# A nanobody on the strands of a bacterial cleavage enzyme

The binder covers a surface built mostly from strands, where hydrophobic side chains lie beside an acidic patch and loops add aromatic residues along the rim. That surface belongs to the 3-keto-5-aminohexanoate cleavage protein of Pseudomonas aeruginosa.

Target sequence: GTDLVGPLERLRHVEELLPEICTLDCGTLNFGDGDYIYVSTPAQLRAGARRITELGVKAELEIFDTGHLWFAKQMLKEGLLEDPLLQICLGIPWGAPADTTTMKAMADNLPPGATWAGFGIGRTQMPMVAQA

Starting nanobody: QVQLQESGGGLVQPGGSLRLSCAASGSIFYVTPMGWYRQAPGKQREQVATILRRGHAFYADSVKGRFTISRDNAKNTVYLQMNSLKPEDTAVYYCNANIFLRDGSVEGSWGQGTQVTVSS

Here is the predicted structure of the unmutated complex.
Amino acid sequence: GTDLVGPLERLRHVEELLPEICTLDCGTLNFGDGDYIYVSTPAQLRAGARRITELGVKAELEIFDTGHLWFAKQMLKEGLLEDPLLQICLGIPWGAPADTTTMKAMADNLPPGATWAGFGIGRTQMPMVAQA
Amino acid sequence: QVQLQESGGGLVQPGGSLRLSCAASGSIFYVTPMGWYRQAPGKQREQVATILRRGHAFYADSVKGRFTISRDNAKNTVYLQMNSLKPEDTAVYYCNANIFLRDGSVEGSWGQGTQVTVSS
């Protein structure tokens, strides 16, 4: 009866009120010069992507190097995420450097029609690029 | 339409402190990164500090240890606490962010700038 519709409608209202967006850092990175290694394995990333999709929230994929972009594209091919936001993060030691050659290489490898932005940490701001 | 508005600049003596704020307004869905850049007369604009949504912060070597960047995600606002100010910190300070809009578009946006002058 109406019980099945009622509980589902209440869950939809809770889901509509959930915080806006969840971030995935798309791979392992030597993060800075200290003893810190940020670890993000393929299994962890796939599980995170599935969870974000189950919750119905938007995914932002933070991409620090070319291998991170490659795996992000693999998750899209596997259907784990729908229309994520891609943030290309250059110049964060020790991912990809912040220069125009590197930005072009990353941009050229984006999935077609992706919503994305890029930035570079460095002496001068690299131009930001929106939506391919 | 999106705007970034800086505040908190002014005239201060060497060794003094200032706190800059920058608030993003408009039909904003998501903002990251947020950062501060500066430009002194006759020089190129340079990055000062950048902060990601999760709080990871990155600083220019010239300000490391003296400046602290922070953000309030609920207000889409970034702050720069500037301590132990030196005459060479004199510049116009600009806020910058990548802004994901509710209509699905993305833009990089710059504020209008706030003047910081460090002079005895």

Every structure and outcome here is computed, and none is measured. Numbering runs sequentially along each chain, without an antibody scheme. Each step makes replacements in the binder and is compared with the running best, initially the starting nanobody.

## CDR1 and CDR3 over the strands

Q: Step 1 replaces T with L at position 32 and F with T at position 100. T32 grazes the target's E60, E62 and Q87, while F100 rests on its L85. True or false: this variant would outperform the running best?

A: False, it is predicted to underperform. No reliable pose emerges. Leucine may sit poorly among polar groups, and threonine offers L85 less hydrophobic surface.

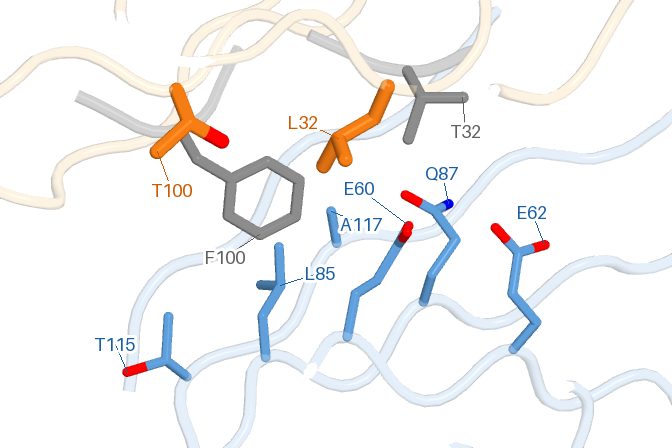
T to L at 32 and F to T at 100 near target E60, L85 and Q87, with old side chains gray, new ones orange and target residues blue. In every panel, a dashed line is a polar contact in that particular model; the text follows the consensus of the predictions, so the two can differ.

Q: Step 2 tries G to F at position 104 and G to T at position 108. The first glycine brushes the target's T115 and Q131, the second its M128. Worth it?

A: Probably not; binding is predicted to fall. The binder's placement becomes uncertain. Such light contacts explain little, though the added bulk could reshape CDR3.

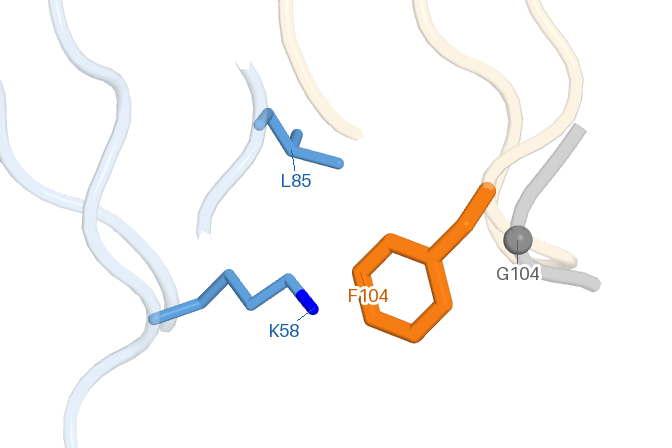
G to F at 104, with target K58 and L85.

Q: Step 3 brings F to Q at position 100 and V to T at position 106, whose old side chains lie against the target's L85 and A130 respectively. Would you expect this to loosen the hold?

A: Yes, the predicted hold loosens, and the pose is unclear. Both replacements bring polar groups to nonpolar contacts, which probably costs water interactions without repaying them.

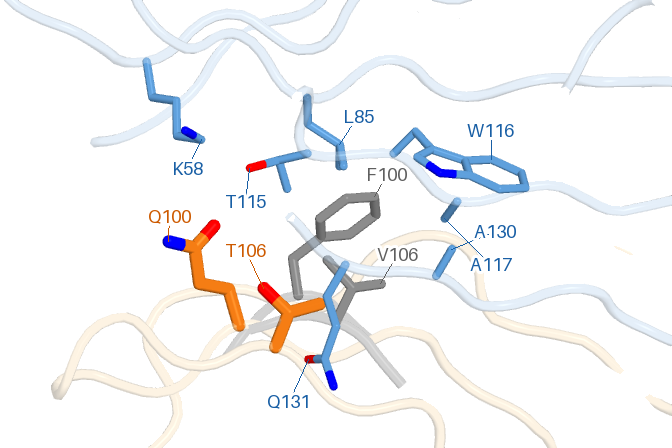
F to Q at 100 and V to T at 106, with target L85, A117 and A130.

Q: Step 4 makes P to T at position 33 and N to I at position 98. P33 meets the target's F119; N98 lies on its A117 and hydrogen-bonds to its G118 backbone. Good or bad for binding?

A: Bad, by prediction, with no dependable pose. Isoleucine's side chain cannot make that hydrogen bond, which may contribute.

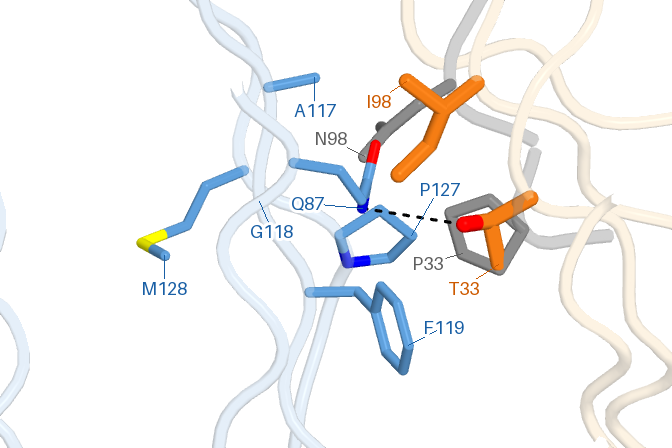
P to T at 33 and N to I at 98, with target A117, G118 and F119.

Q: Step 5 combines P to L at position 33 with F to W at position 100, the binder's contacts with target F119 and L85. True or false: this variant would bind better?

A: False, it is predicted to bind far worse. The complex has no trustworthy arrangement. Both new residues are largely hydrophobic, so shape may be the difficulty.

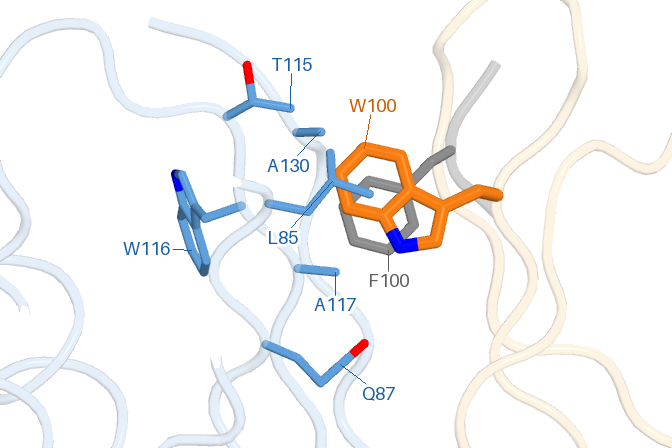
F to W at 100, with target L85, W116 and A117.

Q: Step 6 tries N to L at position 98 and V to L at position 106. N98 engages the target's A117 and G118 backbone, and V106 its A130. Worth it?

A: Probably not; a large drop in binding is predicted, and the docking is uncertain. Like isoleucine, leucine at 98 lacks a hydrogen-bonding group, while the longer side chain at 106 may crowd the target.

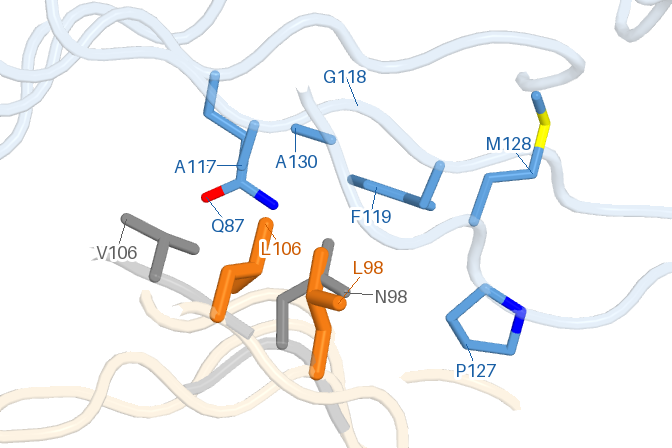
N to L at 98 and V to L at 106, with target A117, G118 and A130.

Q: Step 7 makes F to S at position 29 and V to F at position 106. F29 lies against the target's E20, I21, K58 and L85, and V106 against its A130. Would this loosen the hold?

A: Yes, greatly, in the prediction. No convincing pose remains. Serine is probably too small to cover the patch under F29, and a ring at 106 may not fit where valine does.

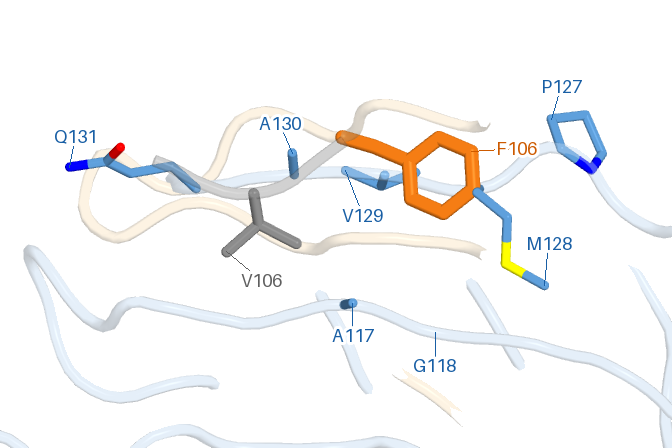
V to F at 106, overlaid on the earlier pose, with target A117, V129 and A130.

## The acidic patch and the CDR3 edge

Q: Step 8 pairs R to E at position 54 with G to T at position 104. R54 lies on the target's T23, hydrogen-bonds to its backbone and forms a salt bridge with target D25. G104 skims target T115 and Q131. Good or bad?

A: Good: predicted binding improves, and both replacements enter the running best. The pose shifts. E54 lies against the target's T23 and E62, close to the like charges of D25, E60 and E62, while T104 only brushes target W116 and V129.

Elsewhere, binder Y30 trades its I21 contact and its hydrogen bonds to T23 and E60 for a contact with L85. Binder T50 reaches F119, and binder Q47 hydrogen-bonds to the G122 backbone. Swapping a salt bridge for repulsion does not explain a gain; the new pose may compensate, and neither replacement can be credited alone.

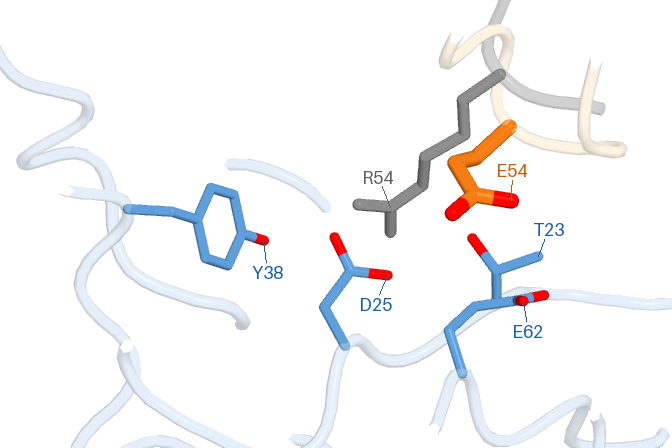
R to E at 54, with target T23, D25, Y38 and E62.

Q: Step 9 makes D to E at position 103 and E to V at position 107. D103 touches the target's G113 and hydrogen-bonds to the backbone of G113 and A114; E107 grazes target Q125. True or false: this variant would outperform the running best?

A: False, weaker binding is predicted. The pose moves, and neither new residue keeps a steady contact. Binder R102 gains a salt bridge to E20, and Y30 settles on I21 and E60. However, binder R53 loses I21 and its salt bridge to E60, and T50 leaves F119. Glutamate's extra length may spoil the backbone bonds at 103.

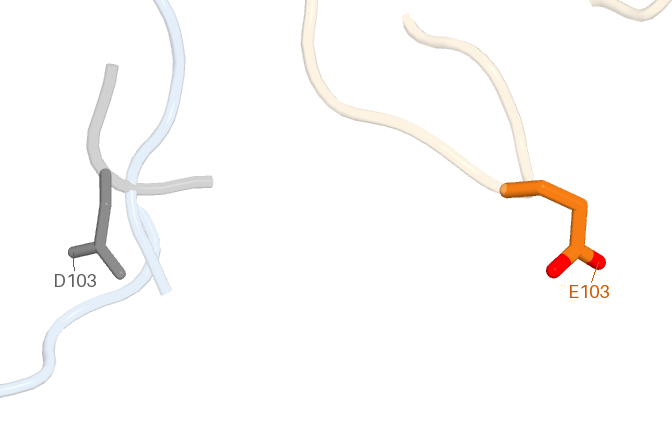
D to E at 103, with the old binder overlaid on the new pose and no target residue near enough to draw.

## CDR2 and the surroundings of target F119

Q: Step 10 tries P to V at position 33 and L to N at position 52. Both old residues touch the target's F119, and L52 also meets its F64. Worth it?

A: Probably not; binding is predicted to fall sharply, with no clear pose. A polar amide is likely a poor substitute for leucine against aromatic rings.

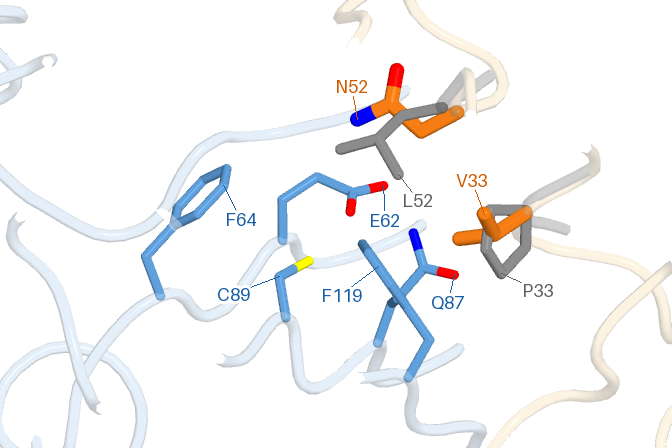
P to V at 33 and L to N at 52, overlaid on the earlier pose, with target F64, C89 and F119.

Q: Step 11 makes F to Y at position 58 and D to E at position 103. F58 nestles against the target's F31, I92 and I121, while D103 bonds to the backbone of its G113 and A114. Would you expect a looser hold?

A: Yes, a much looser one is predicted, and the placement is unreliable. Tyrosine's hydroxyl may be unwelcome in this hydrophobic spot, though E103 has now appeared in both steps that weaken this running best at CDR3.

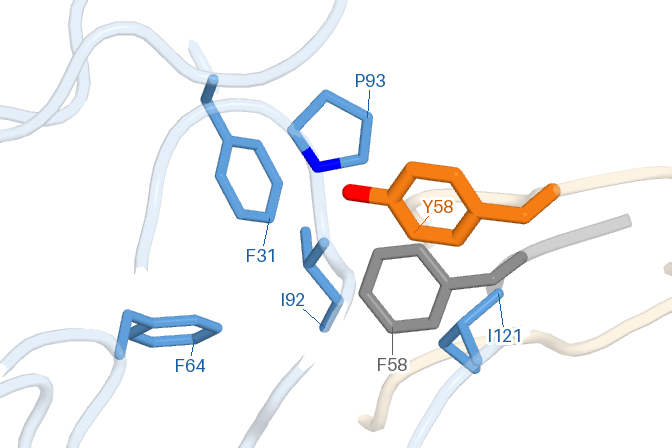
F to Y at 58, with target F31, I92 and I121.

Q: Step 12 combines P to L at position 33 with R to Y at position 53. P33 touches the target's F119; R53 lies along its I21, T23 and E60, forming a salt bridge with the last. Good or bad?

A: Very bad, by prediction, with no credible pose. The branched leucine or the large ring may fit poorly, but the contacts cannot say which.

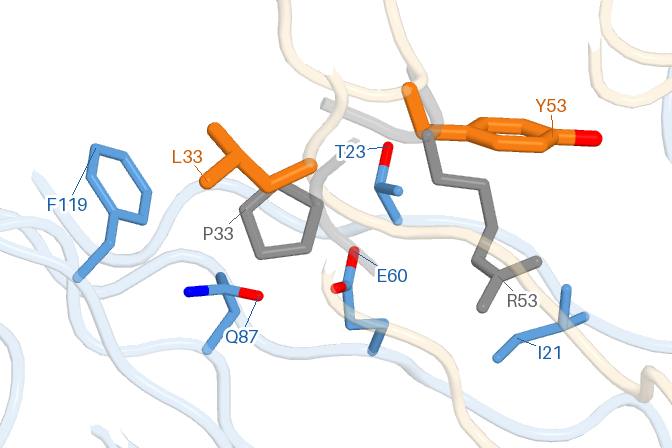
P to L at 33 and R to Y at 53, with target T23, E60 and F119.

Q: Step 13 makes P to M at position 33 and R to P at position 53. Again, P33 starts on the target's F119, and R53 on its I21, T23 and E60. True or false: this variant would outperform the running best?

A: True, it is predicted to bind better and becomes the running best. M33 keeps the F119 contact, while P53 touches only T23, so the salt bridge appears dispensable. Binder F29 gains L85, and Y30 gains I21 and E60. Binder F100 loses E60 and L86, and Q47 loses its bond to G122.

Flexible, unbranched methionine may fit where threonine, valine and leucine do not, and compact proline may leave room for CDR1. Neither is tested alone.

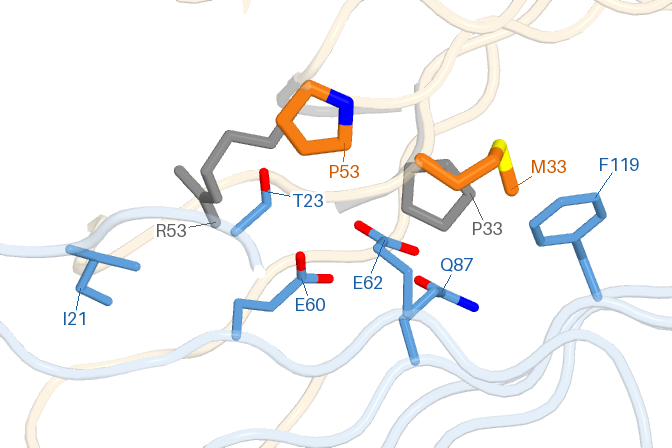
P to M at 33 and R to P at 53, with target T23, E60 and F119.

## CDR1 around target E60 and Q87

Q: Step 14 tries T to L at position 32 and F to R at position 100. T32 now hydrogen-bonds to the target's E60 and Q87, and F100 covers its L85, T115, W116 and A117. Worth it?

A: Probably not; a steep loss of binding is predicted, and the pose is unresolved. Leucine has no hydroxyl for those bonds, and arginine would bring charge to a mostly nonpolar patch.

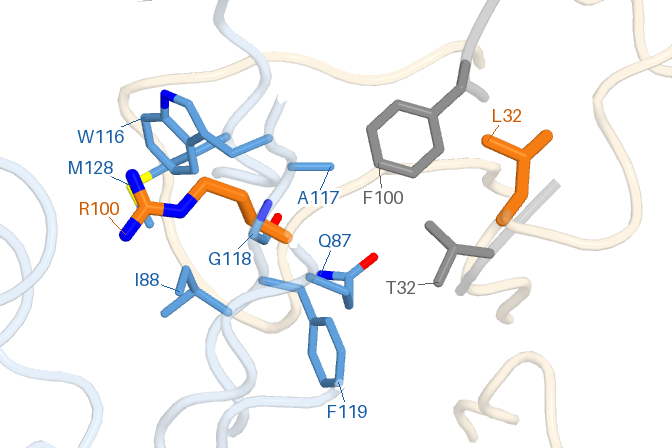
T to L at 32 and F to R at 100, overlaid on the earlier pose, with target Q87, W116 and A117.

Q: Step 15 makes T to Y at position 32 and T to L at position 50. T32 bonds to the target's E60 and Q87, and T50 rests on its F119. Would this loosen the hold?

A: Yes, the modelled hold is far looser, with no settled pose. Tyrosine carries its hydroxyl much farther out, and both larger side chains may crowd the interface.

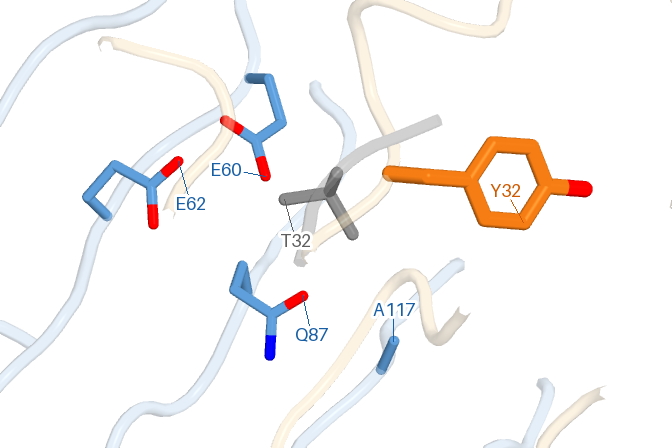
T to Y at 32, overlaid on the earlier pose, with target E60, E62 and Q87.

Q: Step 16 pairs Y to K at position 30 with E to M at position 107. Y30 lies across the target's I21, E60 and L85, while E107 skims its V129. Good or bad?

A: Bad, and by a wide predicted margin. The binder cannot be placed with confidence. Lysine could attract E60, but probably cannot match the ring's coverage of I21 and L85.

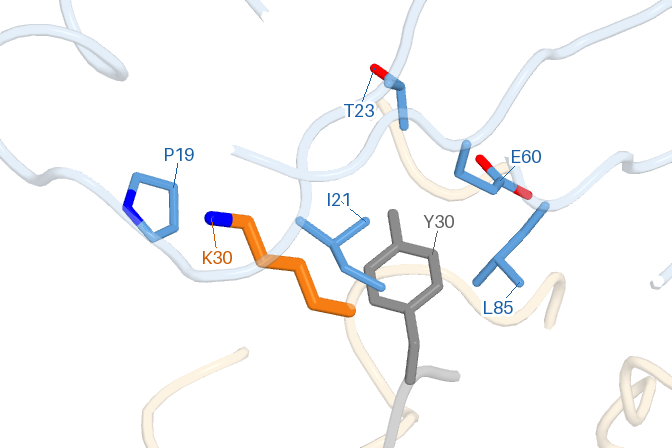
Y to K at 30, overlaid on the earlier pose, with target I21, E60 and L85.

## The whole interface

The overall best comes from step 13 and carries M33, P53, E54 and T104. It is predicted to bind far better than the start, with a moderately confident interface.

Final nanobody: QVQLQESGGGLVQPGGSLRLSCAASGSIFYVTMMGWYRQAPGKQREQVATILPEGHAFYADSVKGRFTISRDNAKNTVYLQMNSLKPEDTAVYYCNANIFLRDTSVEGSWGQGTQVTVSS

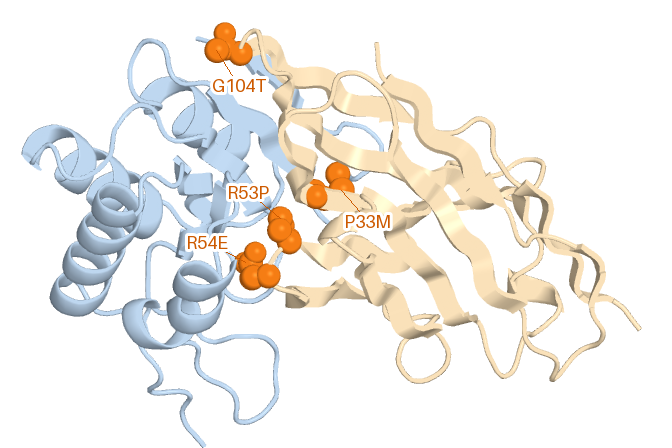
The final complex, with the target pale blue, the binder pale orange and the changed side chains as orange spheres.

The predictions favor hydrophobic coverage of this target, though paired replacements make each position's preference an inference. Binder rings at 29 and 30 cover target I21 and L85. Phenylalanine at 100 spans L85 and T115 to A117, with a compact valine at 106 sharing W116 and A117. Binder M33, T50 and L52 gather on target F119, and F58 meets F31 and I92.

Small polar side chains are favored where they make specific hydrogen bonds: binder T32 to target E60 and Q87, and N98 to the G118 backbone. Binder H56 also bonds to D25, and R102 pairs with E20. Arginine at 53 or 54 appears unnecessary despite the acidic patch.

The predictions argue against polar replacements at 52, 58 and 100, extra bulk at 32 and 106, branched side chains at 33, and losing the rings at 29 and 30 or the amide at 98.